Student: The target is nicotinamidase from Nostocales.

Target sequence: MNFCLFIIDIQNGFITQNTSHIPQRVKSLLEQNIFEHVIFTKFINMPDSPYVKYLNWHNLISPFEQKIVDKIEPFAQLTFDKTIYTACNEETLNFLNSNNIQKVFICGLDTDSCVLKTAIDFFENNFNPYILEYYSASTGGDKIHQAGILVLSQMIGVNNIVTEPLDRQNLNKYL

Starting binder: WPNSPEHKADLNEHHDIALDYYGKIIAKGTIVKDDAEALHRLIKGDPDLQRRLAEKIVEGKRKQ

A model of the two together, with the target as the first chain:
Amino acid sequence: MNFCLFIIDIQNGFITQNTSHIPQRVKSLLEQNIFEHVIFTKFINMPDSPYVKYLNWHNLISPFEQKIVDKIEPFAQLTFDKTIYTACNEETLNFLNSNNIQKVFICGLDTDSCVLKTAIDFFENNFNPYILEYYSASTGGDKIHQAGILVLSQMIGVNNIVTEPLDRQNLNKYL
Amino acid sequence: WPNSPEHKADLNEHHDIALDYYGKIIAKGTIVKDDAEALHRLIKGDPDLQRRLAEKIVEGKRKQ
Repeated sequence: MNFCLFIIDIQNGFITQNTSHIPQRVKSLLEQNIFEHVIFTKFINMPDSPYVKYLNWHNLISPFEQKIVDKIEPFAQLTFDKTIYTACNEETLNFLNSNNIQKVFICGLDTDSCVLKTAIDFFENNFNPYILEYYSASTGGDKIHQAGILVLSQMIGVNNIVTEPLDRQNLNKYL
Repeated sequence: WPNSPEHKADLNEHHDIALDYYGKIIAKGTIVKDDAEALHRLIKGDPDLQRRLAEKIVEGKRKQ
């Protein structure tokens, strides 16, 4: 019956030349006020994490890097922290169940990692995930983004990949 | 896409915000280890960002 929007990890530490266009796109979507339920997630890296130990990747430890970008931070009324790729966890599942949500629209950073893992985890938890491709990107670049979209289309269905910008009219096609 | 004028403008805006933040905490003498390491990763190998940081530090000192 109900639906929501997840905005995955649009934080200062994830903004690169490959992702810098996403905050403005998401701001424009949020300004339309077409989602009753909007959930932000924040990735929090730590010195003893697998990302540091195995990938030598130190981003998102600094408080500035962890901050949701200024452009969309005013819209972040409901935010869940996470220390792993997926946003599918006890807290977010409880929120979805408590609000009778079945359809989850997902966007943010990165298409091929946190976005992808969140989508397939919600799918396997009996939710119906939709990927907002226009509002998603990868720090790895467009080629990696497109690879993530290809895998997602196979795993959750090509009709669950939304490629066009959203408004109230075309959102109804997916409800 | 990464090379479009709109993407370059958005990236430049992000960098300006980040360097303004770092410039202020350096000027105040309040920068901590994790922020210093993040700043180093941002500007490493980028003389333009290094120059812009220096300008933000000077600006931050004048506003005290």

Tutor: Every structure and effect here comes from comparing computed predictions, not from measurement.

Student: Binder D10 rests against target S20, while R41 hydrogen-bonds to target H58 and N59 and forms a salt bridge with E65. Is predicted binding up, down or flat after D10L and R41L?

Tutor: Far down, and the model cannot place the binder reliably. Leucine cannot replace arginine's polar bonds, a likely cause, though D10L may contribute.

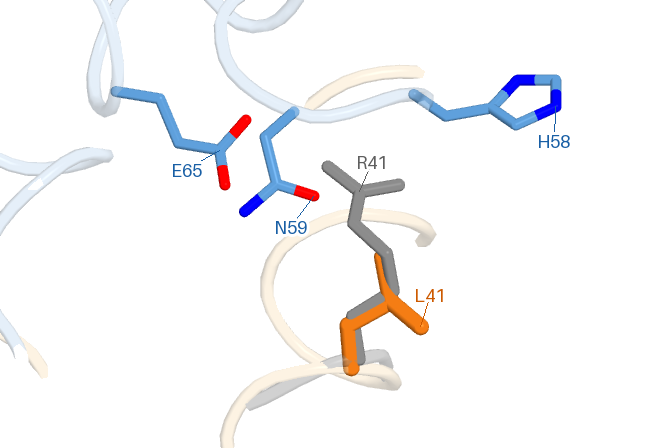
R41L overlaid on the starting pose near target H58, N59 and E65, with the old side chain gray, the new one orange and target residues blue. Only one of the repeated predictions is pictured each time, with dashes for its possible hydrogen bonds; the description keeps to bonds found in a majority of the models.

Student: Binder W1 contacts target N18, H21 and D142, and H14 touches target N12 and I15. Would W1N with H14W strengthen the grip?

Tutor: Yes, predicted binding strengthens, and this mutant becomes the current lead. N1 makes no lasting contact, while W14 keeps both neighbours and adds a hydrogen bond to target N12. Its larger ring and NH donor may explain the gain.

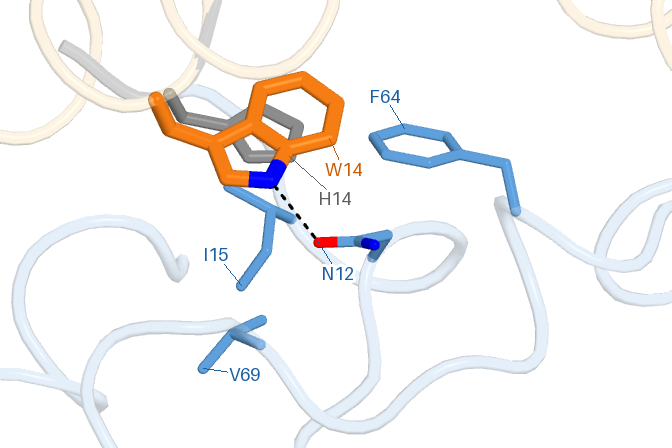
H14W beside target N12, I15, F64 and V69.

Student: Binder H7 hydrogen-bonds to target S20 and H21, and W14 to target N12. Should H7D with W14F be avoided?

Tutor: Not necessarily; the pair is predicted to be neutral, so the lead stays. Those bonds and D10's contact with target H21 disappear, but both new residues still touch the target, which may suffice.

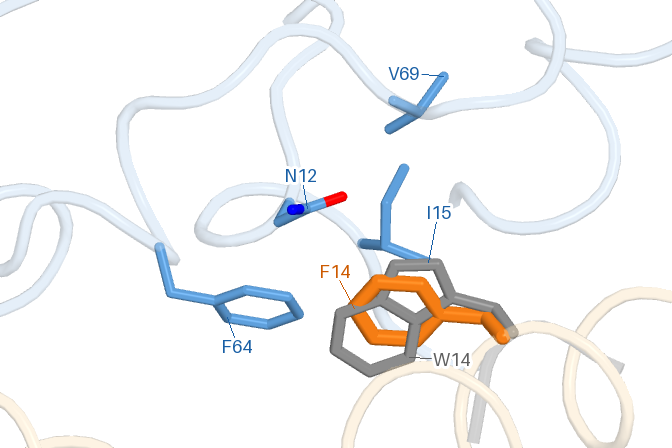
W14F beside target N12, I15, F64 and V69.

Student: Binder Y21 touches target F64, D34 target I61 and S62, and A38 target E65. Do Y21L, D34R and A38N improve or worsen binding?

Tutor: They worsen predicted binding greatly, leaving no dependable placement. The lost ring, the reversed charge or crowding near target E65 could each be responsible.

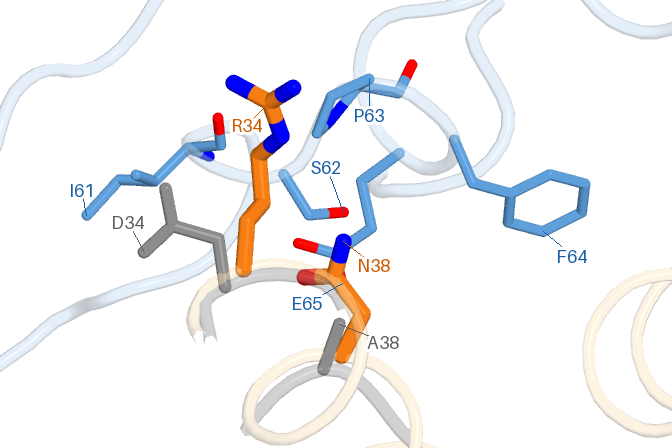
D34R and A38N overlaid on the lead's pose, beside target I61 through E65.

Student: Binder K63 has no stable target contact. Does K63R, combined with H7D and W14F, hurt binding?

Tutor: No, predicted binding is essentially unchanged from the lead, which stays. Contacts shift as they do without K63R, and R63 also stays clear of the target, probably why it adds nothing.

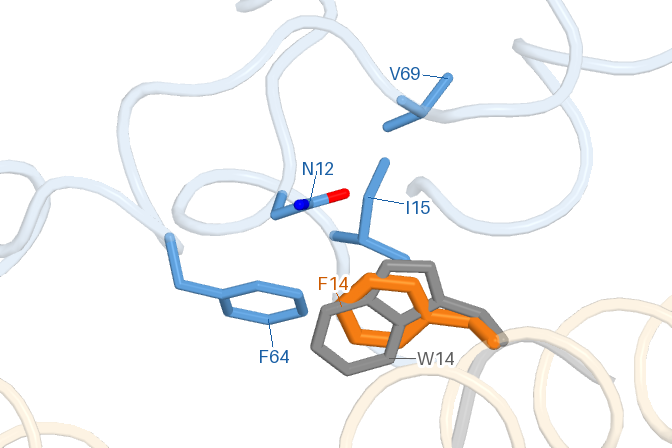
W14F among target N12, I15, F64 and V69.

Student: Binder P2 lies against target Q17, and R41 links target H58, N59 and E65. Up, down or flat after P2D and R41I?

Tutor: Sharply down in the prediction. D2 touches target N18, and I41 loses its hold on the target. Binder V32 and D35 gain contacts, but apparently too little to offset the missing arginine network.

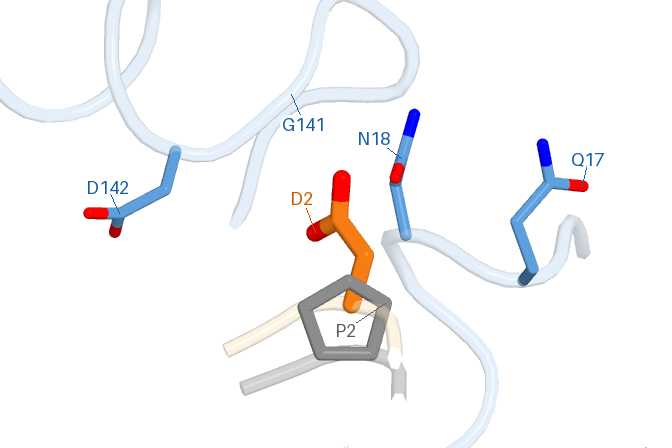
P2D near target Q17, N18, G141 and D142.

Student: Binder Y21 leans on target F64, and D35 only grazes target S62, P63 and F64. Would Y21F with D35E strengthen the grip?

Tutor: No, the modelled grip weakens greatly, and the binder's position becomes uncertain. Removing a hydroxyl and lengthening an acid look mild, and the contacts don't explain so large a loss.

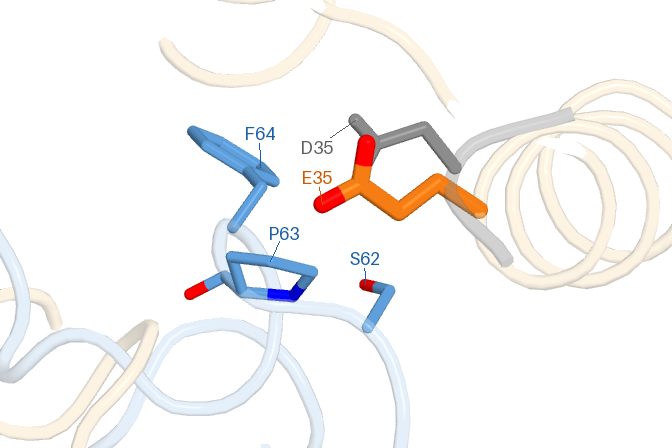
D35E overlaid on the lead's pose, near target S62, P63 and F64.

Student: Binder E6 has no consistent partner, while H7 bonds to target S20 and H21. Should E6A with H7A be avoided?

Tutor: Not necessarily; the prediction is neutral, and the lead stands. A7 just brushes target S20, which suggests that neither original side chain is essential.

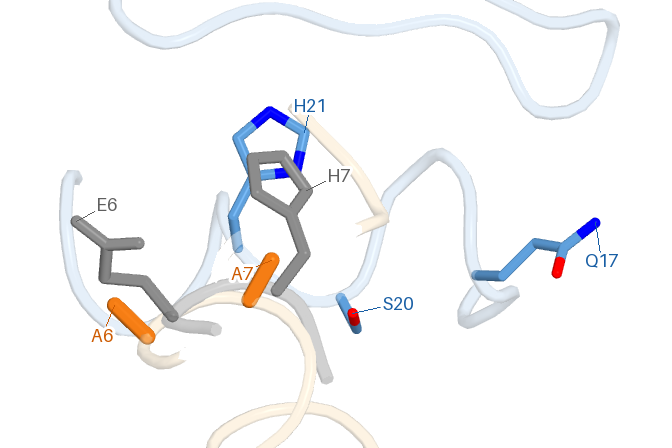
H7A and E6A with target Q17, S20 and H21.

Student: Binder A18 sits against target F64, and D34 against target I61 and S62. Do A18L and D34I improve or worsen binding?

Tutor: They worsen it greatly in the model. Both keep their neighbours, but binder H7 trades its bond to target S20 for one to Q17, and D10 leaves target S20. W14 gains target F64 but loses its bond to N12. Extra bulk at position 18 may displace the first helix, though D34I could also matter.

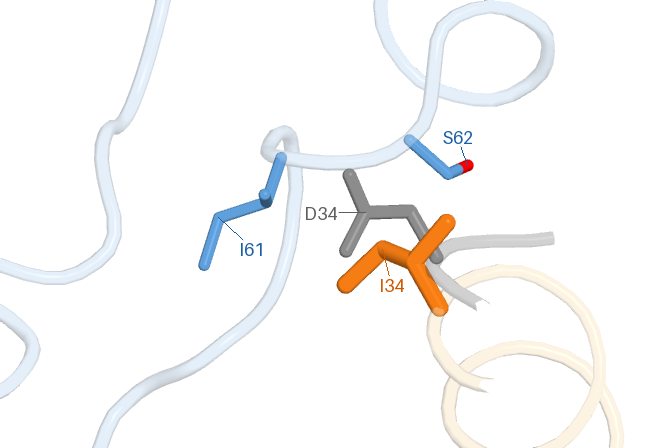
D34I beside target I61 and S62.

Student: Binder H7 bonds to target S20 and H21, while V58 and G60, in the third helix, have no steady partners. Do H7A, V58A and G60H hurt binding?

Tutor: No, they are predicted to help, and all three join the current lead. A7 keeps the backbone bond to target S20, which needs no particular side chain, and binder D35 gains one to target F64's backbone. A58 and H60 stay off the interface, so the source of the gain is unclear.

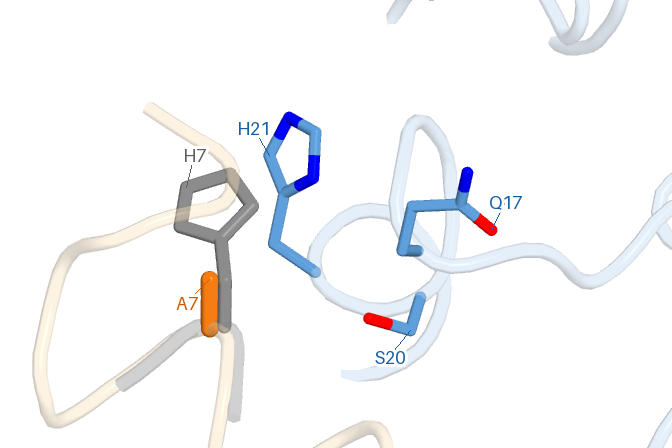
H7A beside target Q17, S20 and H21.

Student: Binder L11 touches target Q17 and S20, while E13 and R41 form salt bridges with target K71 and E65, respectively. Up, down or flat after L11E, E13L and R41Y?

Tutor: Predicted binding is far down, with no trustworthy arrangement of the complex. Removing both bridging charges and putting an acid at a packing position could all contribute.

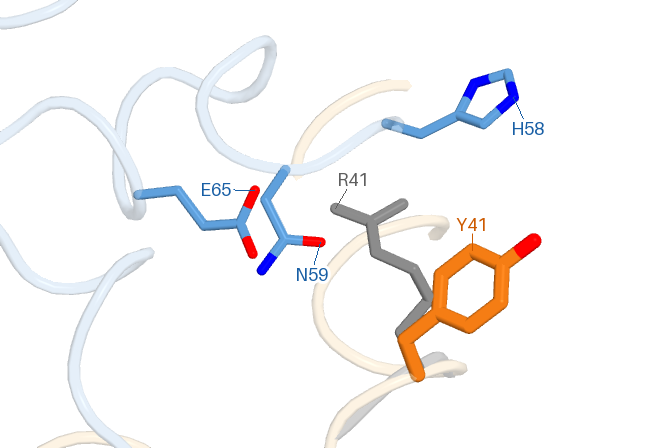
R41Y overlaid on the lead's pose, near target H58, N59 and E65.

Student: Binder L11 meets target Q17 and S20, and Y22 meets target F64. Would L11Q with Y22W strengthen the grip?

Tutor: No, the predicted grip is much weaker. Q11 touches target T16 and Q17 but not S20, and W22 still reaches target F64. Polarity at 11 or bulk at 22 may be costly; the contacts don't settle which.

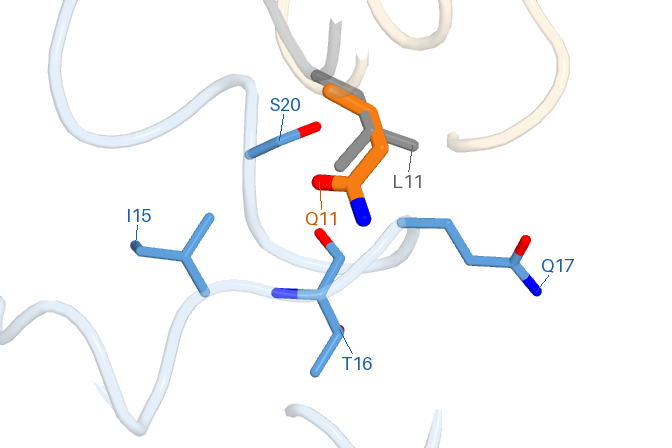
L11Q among target I15, T16, Q17 and S20.

Student: Binder D35 hydrogen-bonds to target S62 and F64's backbone, and R41 engages target H58, N59 and E65. Should D35E with R41K be avoided?

Tutor: Yes, predicted binding drops. E35 only skims target S62, and K41 keeps just the bond to target N59, although D10 gains a salt bridge to target K71. Both charges are preserved, so length and shape probably matter.

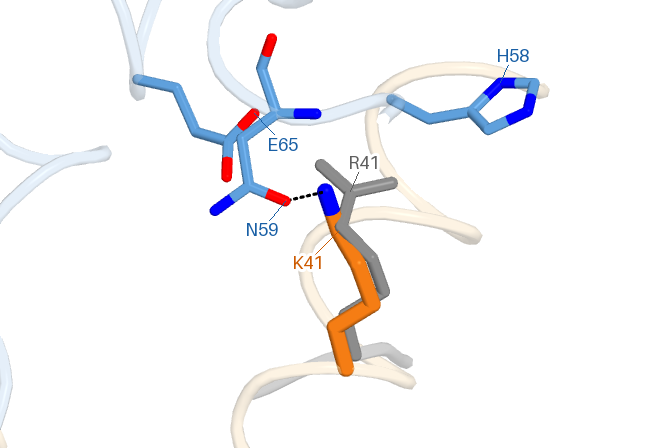
R41K beside target H58, N59 and E65.

Student: Binder L11 contacts target Q17 and S20, while Y21 and Y22 contact target F64. Do L11K, Y21D and Y22F improve or worsen binding?

Tutor: They worsen computed binding greatly. K11 retains only target Q17, A7 loses its bond to target S20, and R41 loses target H58. Binder D21, F22 and now D35 touch target F64, but D21 lies near target D70, where like charges may repel.

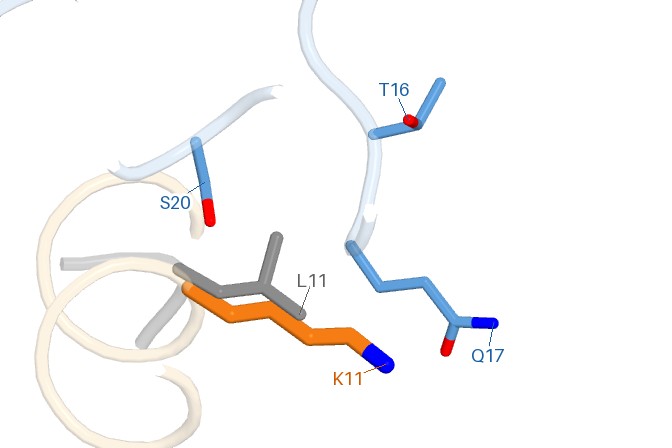
L11K beside target T16, Q17 and S20.

Student: Binder A7 bonds through its backbone to target S20, and A18 touches target F64. Do A7N and A18L hurt binding?

Tutor: Yes, predicted binding suffers badly, and no reliable pose emerges. Both mutants containing A18L fare poorly, hinting at little room beside target F64, though neither isolates it.

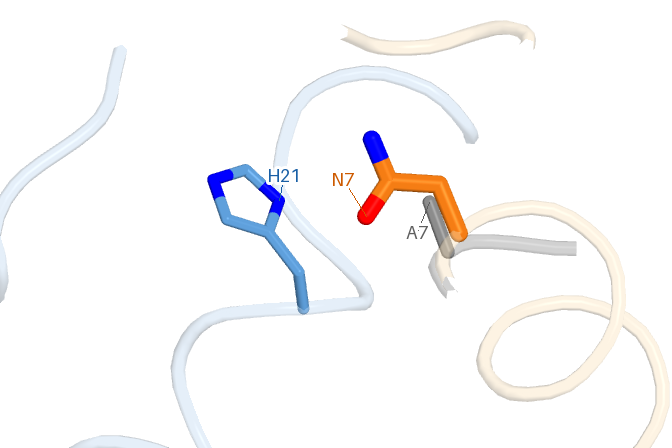
A7N beside target H21.

Student: Binder E13 forms a salt bridge with target K71, and Y22 rests on target F64. Up, down or flat after E13Y and Y22F?

Tutor: Up in the prediction, making this the current lead. Y13 lies against target D70 and K71 and hydrogen-bonds to D70, while F22 keeps target F64. Binder W14, I17 and Y21 gain contacts with target F64, D70 and K67, respectively. A broad ring with a hydroxyl may offer more than the salt bridge does.

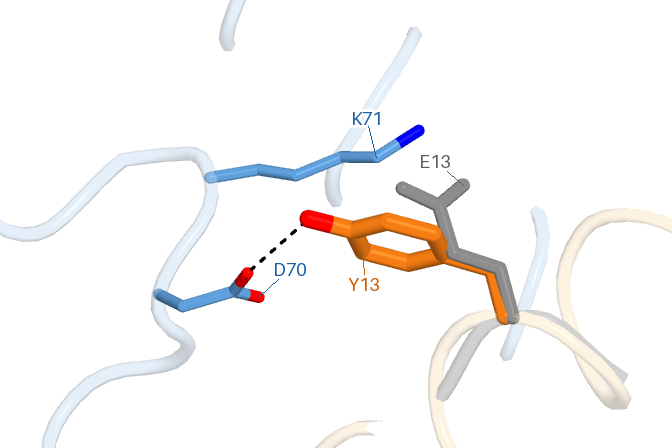
E13Y beside target D70 and K71.

Student: Binder F22 touches target F64, and I25 has no regular partner. Would F22Y with I25A strengthen the grip?

Tutor: No, predicted binding stays roughly level, and the lead is kept. Y22 still touches target F64, though W14 no longer does. Either ring seems acceptable at 22, pointing to E13Y for the previous gain, unless I25A masks a difference.

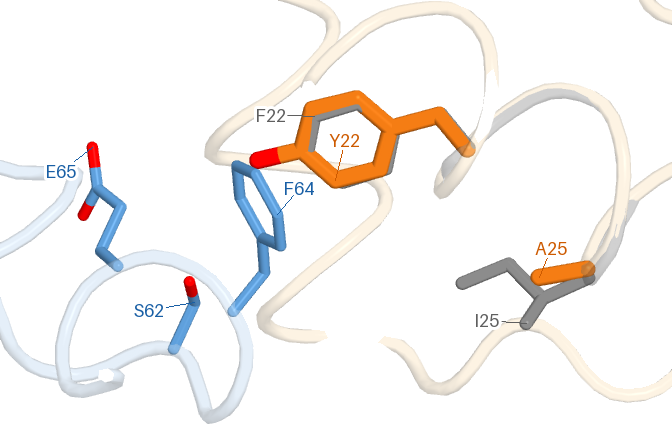
F22Y and I25A with target S62, F64 and E65.

Student: Which design ranks best overall?

Tutor: The one carrying W1N, H7A, E13Y, H14W, Y22F, V58A and G60H. It is predicted to bind far better than the start, with a confidently modelled interface.

Its sequence: NPNSPEAKADLNYWHDIALDYFGKIIAKGTIVKDDAEALHRLIKGDPDLQRRLAEKIAEHKRKQ

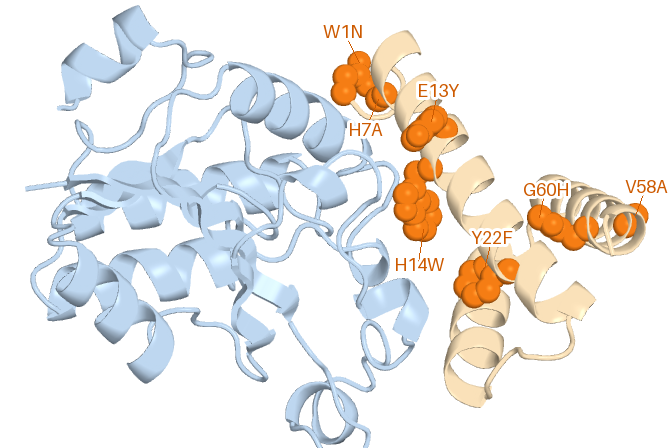
The whole final complex, with the target pale blue, the binder pale orange and side chains that differ from the start as orange spheres.

Student: What does this target want from a binder?

Tutor: On the binder's first helix, the predictions favor tyrosine at 13 against target D70 and K71, and a large aromatic at 14 against target N12 and I15. They favor leucine at 11, and a small A18 with aromatic rings at 21 and 22 around target F64. On the second helix, they favor D34 and D35 beside target S62, a small A38, and R41 reaching target H58, N59 and E65 at once. Binder position 7 and the tested third-helix sites appear more tolerant.

The mutations come in groups, so individual warnings are inferences. Still, the predictions argue against replacing binder R41, even with lysine, lengthening D35, enlarging A18, making position 11 polar or charged, or putting an acid at 21 near target D70.